# Editing a minibinder against a GOLD domain-containing protein

The target is a GOLD domain-containing protein from Spirochaetota.

Target sequence: MKKIIWISVLFFWTVSCSVKKEVKPVVEEKPIQREKEKMVEEVKEPERVLASVIKMEIPRVENRSNQVRVNVYATRPDITYSREEIELKKMETGYTIKIWLVRDQLKPASSIDFFKEVIFEIPENGGYDIEVVGKDSNFIDIVFID

Starting binder sequence: SEEEEDEEIYEEMKRMYNENYDQYSEEDAQLYVAFLRAFMAYKSAPPEQKEKYRRLFRRLYRKFMERNQ

Predicted complex (target, then binder):
């Protein structure tokens, strides 16, 4: 019998709006032009987000290759996050992988689920942890290079 | 000693995982197996690689603890 605990949070976060704003004084107030930087944007939708990772696999390589192949199964928040950018970073005992999703409303993806194969080489023999960092969960495994 | 500490980490990791088997996700299971593999590699590593493998399995242990409290 498996217990699966998921918490679907529907945070209606009106926060506490707070203090009532006192009534509008009829006084006029003059605007101060500062932020002339016209980036007054709308925007709540971030241009770049981490993918949510569902599973990571590292297939065994039969030859004595220094190559590591990491299979990542992931999802996007919606199909407008269609461009996938891989960040691979070496750490003290291994490597981290992040898959970034960049918004492109003009060329949406065809599906929410996607697969990415990340291939790189590790020059020295030894054991290394490989961590795929997802939006909600991280997956960690190890590889041995000999 | 560090060797006693290493064995305590190994035993605690096994105890935690086995006693709470139903509560761990697939991500946790993958990490647990990775920890076991790293610890076994540490036990068999040549002297010049022992410290590297110690850091590896201890990092995996810390990651497991961070995810599960």
């Amino acid at each position: 019998m498996k217990k699966i605990i998921w918490i679907s949070v529907l945070f209606f976060w009106t926060v506490s709006c707070s203090v009532k704003k006192e009534v509008k004084p009829v006084v006029e107030e003059k605007p101060i032009q500062r932020e002339k930087e016209k980036m007054v944007e709308e925007v709540k939708e971030p241009e770049r987000v981490l993918a949510s990772v569902i599973k990571m696999e590292i297939p065994r390589v039969e030859n004595r290759s220094n190559q590591v192949r990491v299979n990542v199964y992931a999802t996007r928040p919606d199909i407008t996050y269609s461009r996938e950018e891989i960040e691979l970073k070496k750490m003290e005992t291994g490597y981290t992988i992040k898959i970034w999703l960049v918004r492109d409303q003009l060329k949406p993806a065809s599906s929410i689920d996607f697969f990415k194969e990340v291939i790189f080489e590790i020059p020295e023999n030894g054991g290394y942890d490989i961590e795929v960092v997802g939006k909600d969960s991280n997956f960690i495994d190890i590889v041995f290079i000999d | 000693s560090e060797e006693e500490e290493d064995e305590e980490i190994y035993e605690e990791m096994k105890r935690m995982y086995n006693e709470n088997y139903d509560q761990y996700s697939e991500e946790d299971a993958q990490l647990y197996v990775a920890f076991l593999r790293a610890f076994m590699a540490y036990k068999s590593a040549p002297p010049e690689q022992k410290e590297k493998y110690r850091r590896l399995f201890r990092r995996l242990y810390r990651k497991f603890m961070e995810r599960n409290q």

All structures and outcomes here are predictions from computation, and none has been measured in the laboratory.

## Q30Y/A38R/K63D

What happens when binder helix 2 takes Q30Y/A38R and helix 3 takes K63D?

Prediction: The design binds much more weakly than the start, with no reliable placement. Originally, binder Gln30 hydrogen-bonds to target Asp141 and the Met56 backbone, Ala38 grazes target Ile142, and Lys63 forms a salt bridge with target Glu131. Aspartate could repel that glutamate, but any of the edits may be responsible.

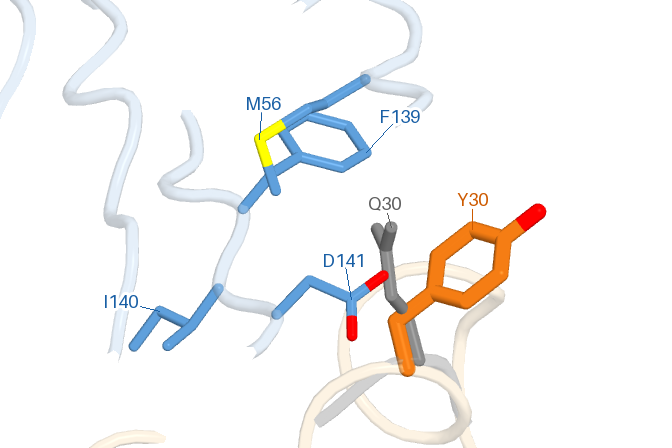
Q30Y laid onto the earlier pose near target Met56 and Asp141, with the old side chain gray, the new one orange and target residues blue. The close-ups each come from a single predicted structure, whose polar contacts are dashed; some don't hold up in repeat predictions, and the text doesn't count them.

## A34F/Q49D/L56T

How does the starting design respond to A34F/Q49D/L56T?

Prediction: Binding is far weaker, and the pose is uncertain. Binder Ala34 normally rests against target Asp141 and Ile142, and Leu56 against target Gly127 and Asp129; Gln49 has no steady partner. Phenylalanine may crowd the first site, while threonine may underfill the second.

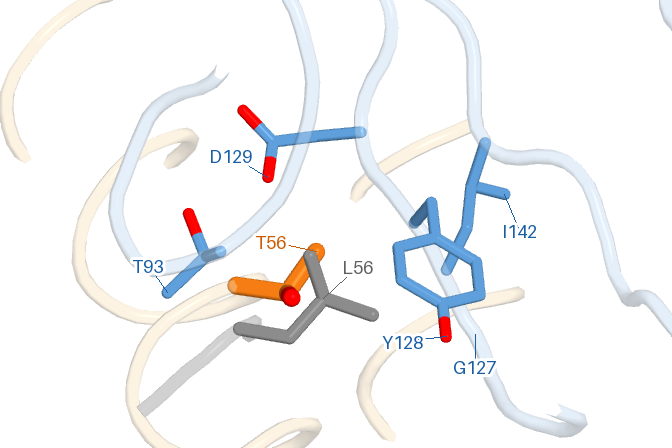
L56T near target Gly127, Tyr128 and Asp129.

## E27D/Q30M/R37Y

What follows from E27D/Q30M/R37Y, all on helix 2?

Prediction: This design also binds much more weakly, without a dependable pose. The edits shorten binder Glu27, which hydrogen-bonds to target Ser137, remove the amide of Gln30, and take away the charge that pairs Arg37 with target Asp141. Their effects cannot be separated.

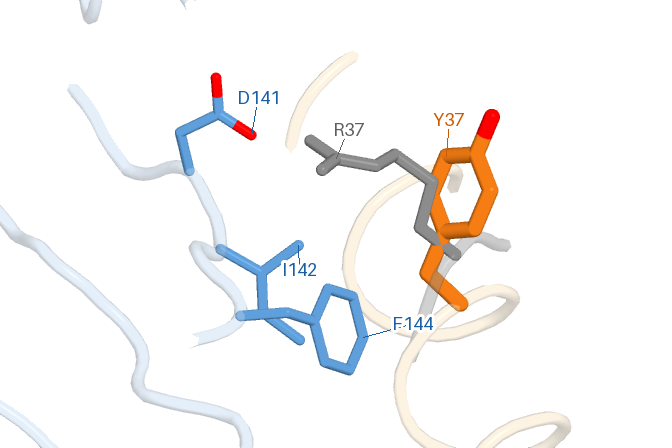
R37Y beside target Asp141, Ile142 and Phe144.

## A38K/Y53F

What does A38K/Y53F do to binding?

Prediction: It weakens greatly, and no clear pose emerges. Phenylalanine lacks the hydroxyl with which binder Tyr53 can hydrogen-bond to the target's Gly127 backbone. Lysine, meanwhile, adds bulk and charge near target Ile142. Either could be costly.

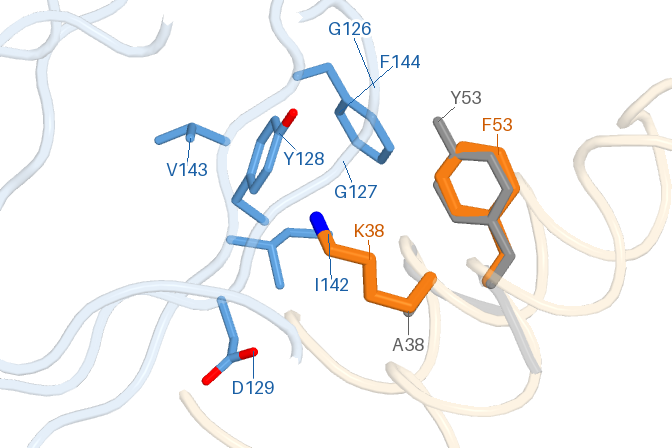
Y53F and A38K laid onto the earlier pose near target Gly127, Ile142 and Phe144.

## A34I/R67Q

How does the binder fare with A34I/R67Q?

Prediction: It binds far more weakly and has no trustworthy placement. Binder Arg67 only brushes target Asn138, so suspicion falls on position 34, where branched isoleucine may not fit against the target strand.

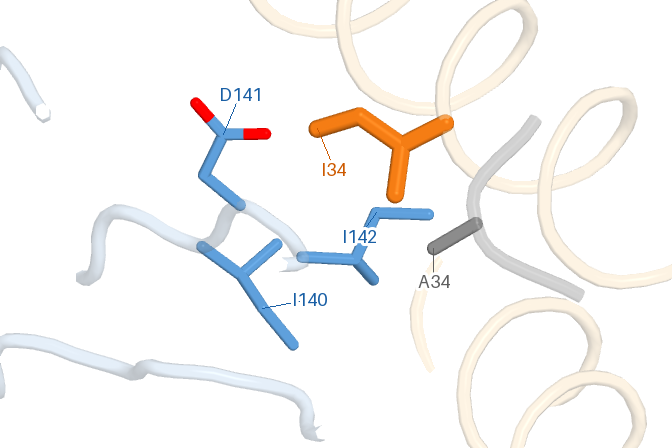
A34I near target Ile140, Asp141 and Ile142.

## E27Q/L31A

What comes of E27Q/L31A on helix 2?

Prediction: The design binds more tightly and becomes the running best. Binder Gln27 keeps glutamate's contact with target Phe139, but hydrogen-bonds to the target's Asn138 backbone instead of Ser137. Its neutral amide can donate a hydrogen bond, which glutamate cannot. Ala31 largely gives up leucine's contact with target Ile140, and binder Leu60 now packs there. Either change could supply the gain.

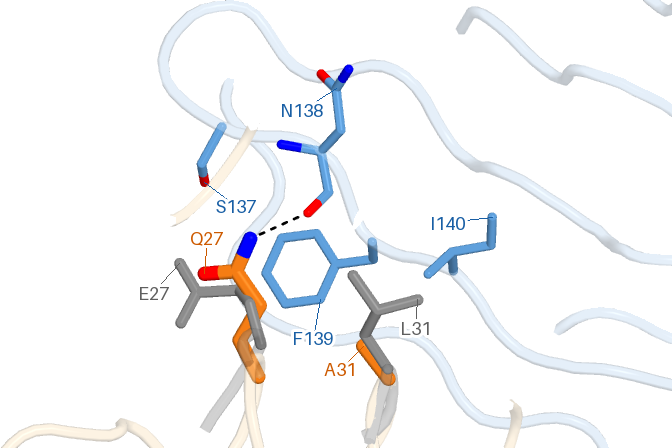
E27Q and L31A beside target Ser137, Asn138, Phe139 and Ile140.

## E2D/F57M

What happens when E2D/F57M is added to the running best?

Prediction: Binding is about the same, so the edits are not kept. Neither binder position, on helices 1 and 3, touches the target steadily before or after. Binder Gln27 picks up a hydrogen bond to target Ser137 without evident benefit.

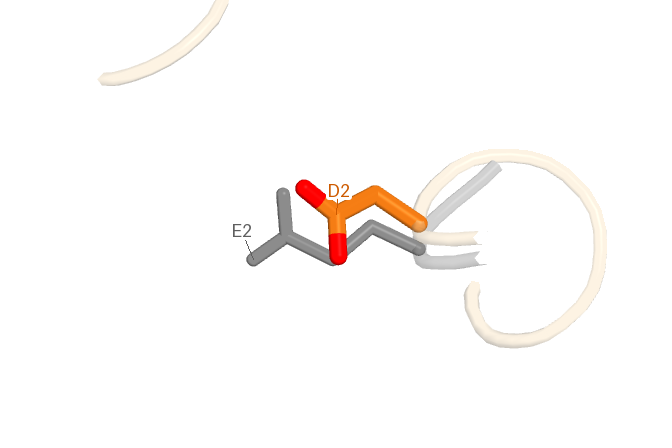
E2D, with no target residue close enough to draw.

## A34D

What is the effect of A34D alone?

Prediction: The design binds much more weakly than the running best, and its pose is unresolved. Aspartate would put a negative charge beside target Asp141 and nonpolar Ile142. Together with the phenylalanine and isoleucine designs, this suggests that binder position 34 needs to be small and uncharged.

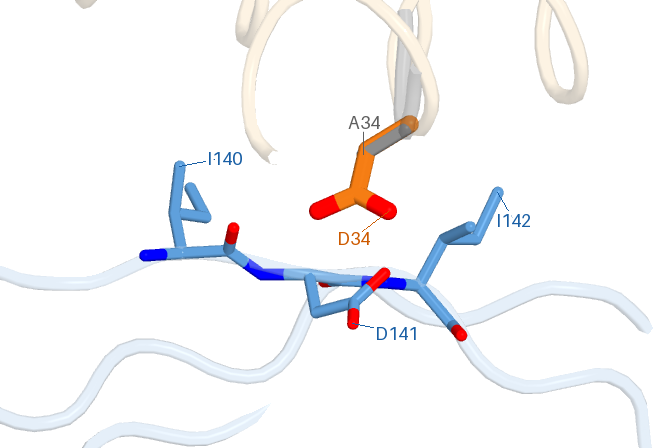
A34D laid onto the earlier pose near target Asp141 and Ile142.

## L56A/L60Y

How does helix 3 respond to L56A/L60Y?

Prediction: Much weaker binding results, with no reliable pose. In the running best, binder Leu56 lies across target Gly127, Tyr128, Asp129 and Ile142, while Leu60 meets target Ile140. Alanine may leave a gap, and tyrosine may be too bulky.

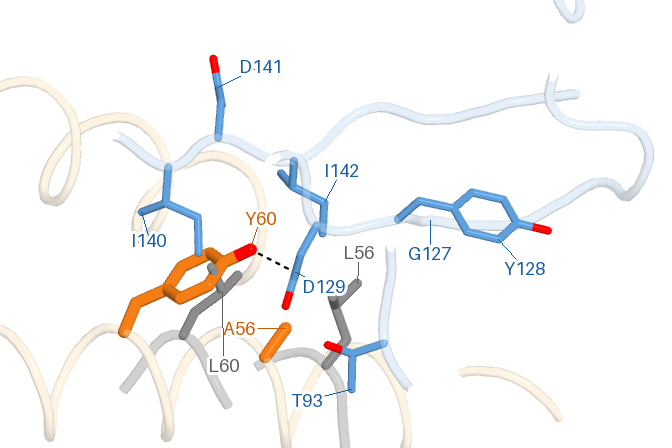
L56A and L60Y near target Gly127, Tyr128, Asp129, Ile140 and Ile142.

## Q30N

What does shortening the binder's amide with Q30N do?

Prediction: The design binds far more weakly. Asn30 loses glutamine's hydrogen bonds to target Asp141 and the Met56 backbone, and only skims Asp141. Binder Gln27 and Arg37 also lose their bonds to the target backbone, and Tyr53 leaves target Phe144, although Arg55 now packs against target Glu92. Glutamine's reach appears to help seat the wider interface.

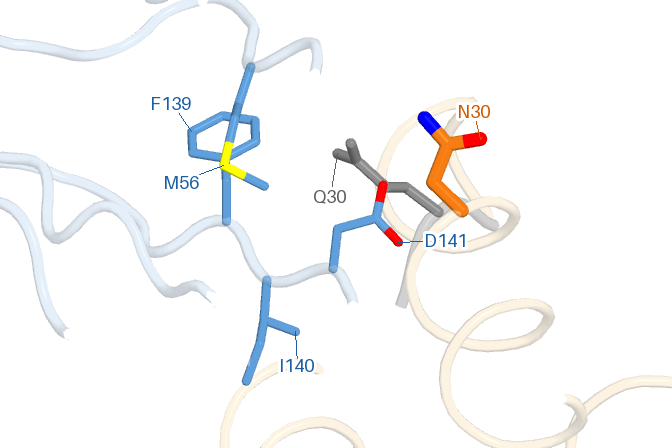
Q30N near target Met56 and Asp141.

## E19D/R37L/R67H

What results from E19D/R37L/R67H, with an edit on each helix?

Prediction: Binding tightens, making this the running best. Binder Leu37 still packs against target Ile142 and Phe144. It gives up arginine's salt bridge to target Asp141 and hydrogen bond to the Ile142 backbone, but avoids the like charge of target Arg60. Binder Asp19 has no steady contact, His67 grazes target Ser137, and Tyr53 slips off target Phe144. Leucine suits this nonpolar patch, though no edit can be credited alone.

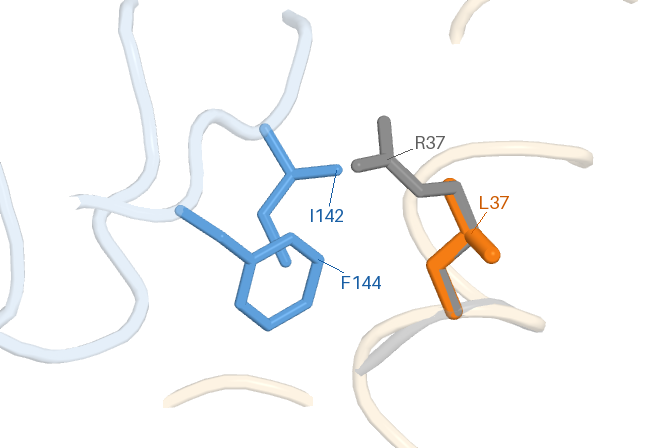
R37L beside target Ile142 and Phe144, with the old binder laid onto the new pose.

## Q30K/L56S

How does the new running best take Q30K/L56S?

Prediction: It binds much more weakly, in a shifted pose. Binder Lys30 loses glutamine's hydrogen bonds and merely brushes target Met56 and Glu57. Ser56 hydrogen-bonds to target Asp129, but of leucine's broad packing it keeps only target Thr93. Binder Gln27 also loses its backbone bond. A new bond from binder Lys52 to the target's Gly127 backbone does not appear to compensate.

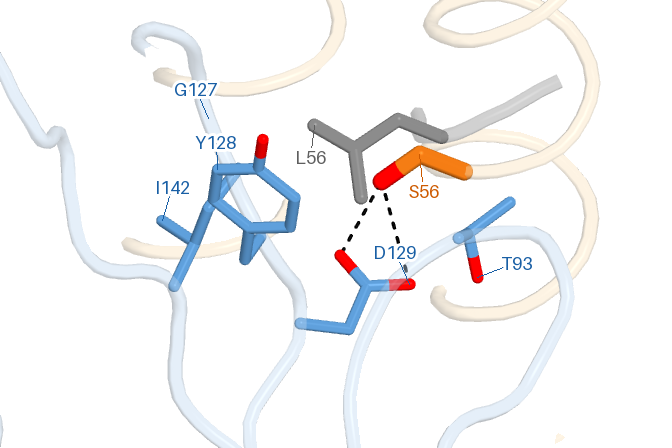
L56S near target Thr93, Gly127, Asp129 and Ile142.

## K63L

What happens when K63L makes this helix 3 position nonpolar?

Prediction: Binding is far weaker. Binder Leu63 packs against target Ile140 as lysine does, but cannot form the salt bridge with target Glu131. The charge therefore seems important, consistent with the earlier design carrying aspartate here.

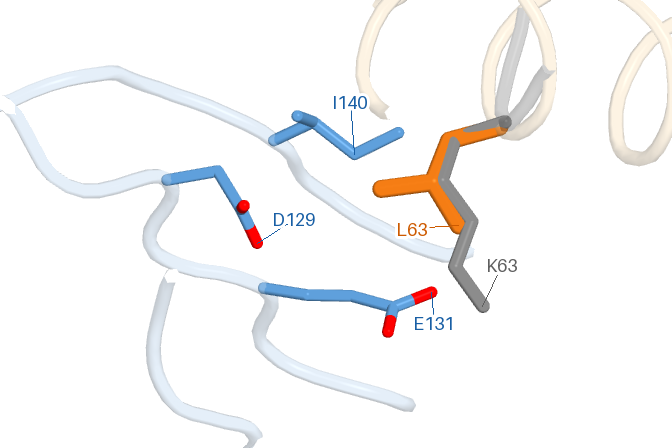
K63L near target Glu131 and Ile140, with the old binder laid onto the new pose.

## E12L/A34R

How does the design fare with E12L/A34R?

Prediction: It binds much more weakly, and the pose moves. Binder position 12 stays clear of the target. Arg34 gains a salt bridge with target Asp141, and binder Lys52 and Tyr53 find new contacts, but Gln27 and Gln30 lose their bonds to the target backbone. Arginine's bulk probably displaces helix 2 despite its complementary charge.

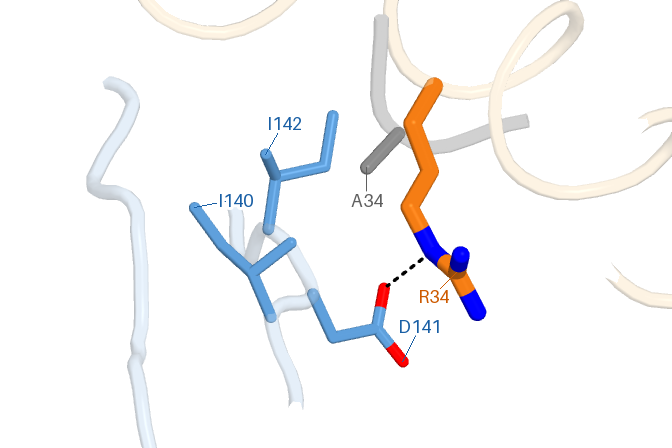
A34R beside target Ile140, Asp141 and Ile142.

## R59N

What does R59N change?

Prediction: Binding strength is essentially unchanged, and the running best stays. Binder Arg59 forms salt bridges with target Asp129 and Glu131, whereas Asn59 hydrogen-bonds to target Thr93 and Asp129. A neutral polar side chain seems an adequate substitute here.

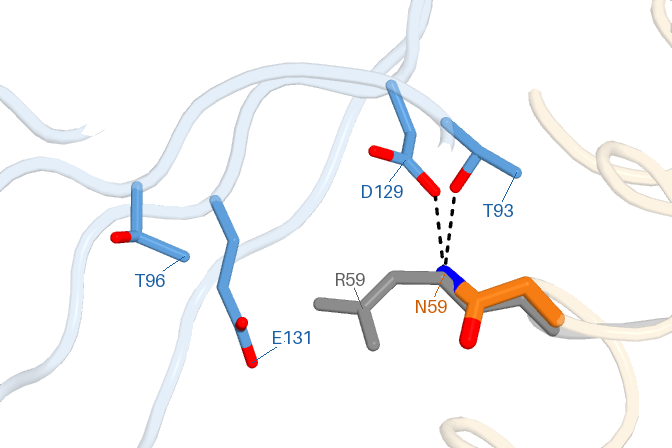
R59N near target Thr93, Asp129 and Glu131.

## Q30E/R59M

What follows from Q30E/R59M?

Prediction: The design binds far more weakly and lacks a dependable pose. Binder Glu30 has glutamine's length, but loses its hydrogen-bond donor and would bring a negative charge to target Asp141. Met59 offers neither arginine's charge nor asparagine's amide to the target's acidic residues. Both edits may contribute.

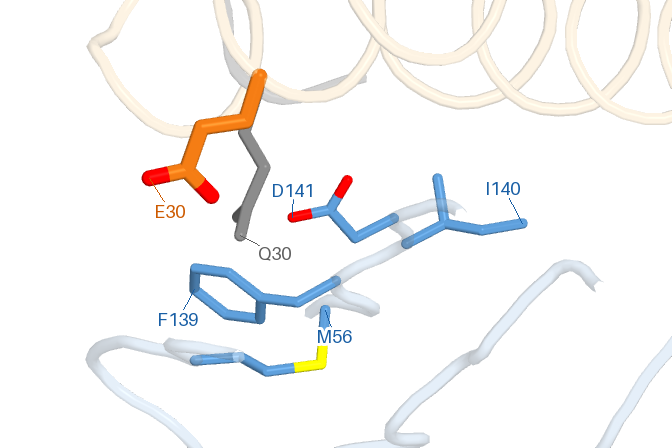
Q30E laid onto the earlier pose near target Met56 and Asp141.

## H67M

What does H67M do at the end of helix 3?

Prediction: The design binds more tightly and takes over as the running best. Binder His67 grazes target Ser137, while Met67 lightly touches target Asn138 and Ile140. A flexible nonpolar chain may suit the edge of Ile140, but such faint contacts do not fully explain the gain.

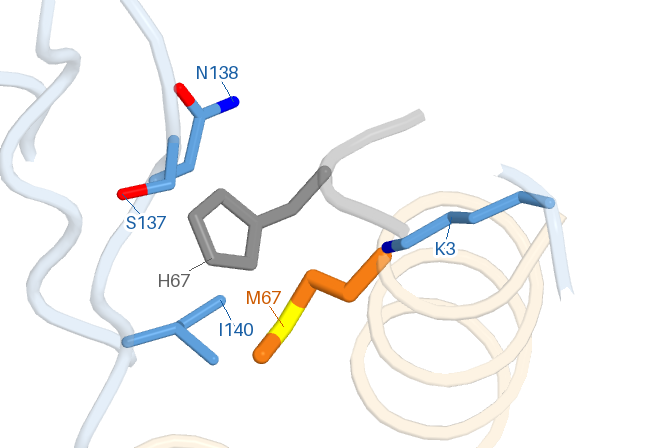
H67M near target Ser137, Asn138 and Ile140.

## E8A/Q23K/L37R

How does the running best respond to E8A/Q23K/L37R?

Prediction: It binds about as tightly as before, and the edits are dropped. Binder positions 8 and 23, on helix 1, make no steady target contact in either form. Arg37 packs against target Ile142 and Phe144, as leucine does.

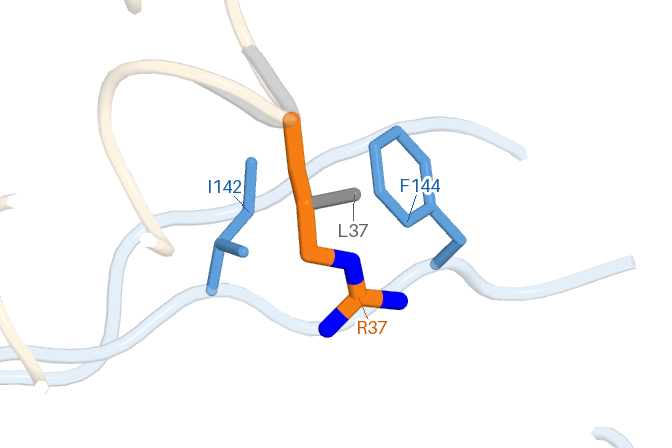
L37R beside target Ile142 and Phe144, with the old binder laid onto the new pose.

## L37R

What does L37R do by itself?

Prediction: Binding hardly changes, so leucine stays. Binder Arg37 sits near the like charge of target Arg60, yet still packs against target Ile142 and Phe144, presumably through its hydrocarbon stem. This cautions against attributing the earlier E19D/R37L/R67H gain to relief of charge repulsion.

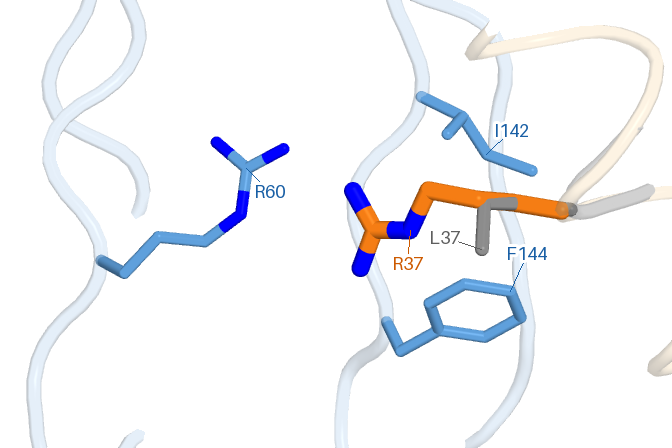
L37R near target Arg60, Ile142 and Phe144.

## The overall best design

The best design carries E19D/E27Q/L31A/R37L/R67M relative to the start. It is predicted to bind far more tightly, with a confidently modelled interface.

Final binder sequence: SEEEEDEEIYEEMKRMYNDNYDQYSEQDAQAYVAFLLAFMAYKSAPPEQKEKYRRLFRRLYRKFMEMNQ

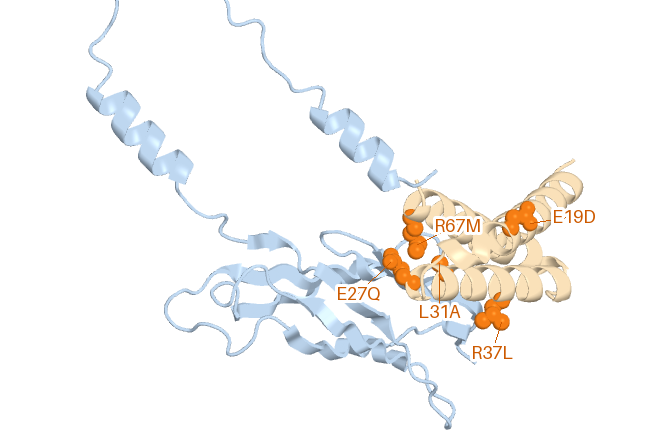
The final complex, with the target pale blue, the binder pale orange and side chains that differ from the start as orange spheres.

## What this target wants from a binder

The predictions favor binder helices 2 and 3 lying against the target's strands around Gly127 to Glu131 and Asn138 to Phe144.

On helix 2, they favor Gln30 for its reach and hydrogen bonds to target Asp141 and the Met56 backbone, and small Ala34 against target Asp141 and Ile142. Gln27, which bonds to the target's Asn138 backbone, is favored jointly with Ala31. Position 37 can pack against target Ile142 and Phe144 with either leucine or arginine, and Ala41 also meets Phe144.

On helix 3, they favor positively charged Lys63 opposite target Glu131, and methionine over histidine at position 67. Position 59 accepts arginine or asparagine. Leu56 and Leu60 supply nonpolar packing and Tyr53 bonds to the target's Gly127 backbone, though these are only tested alongside other edits. Binder Lys52 and Arg55 contact target Asn125 and Glu92, respectively, and remain untested.

The predictions argue against shortening or otherwise replacing Gln30, putting bulk or charge at position 34, removing the positive charge at 63 and, less certainly, shrinking Leu56. A new salt bridge or hydrogen bond is not expected to help if it comes at the cost of the fit along these strands.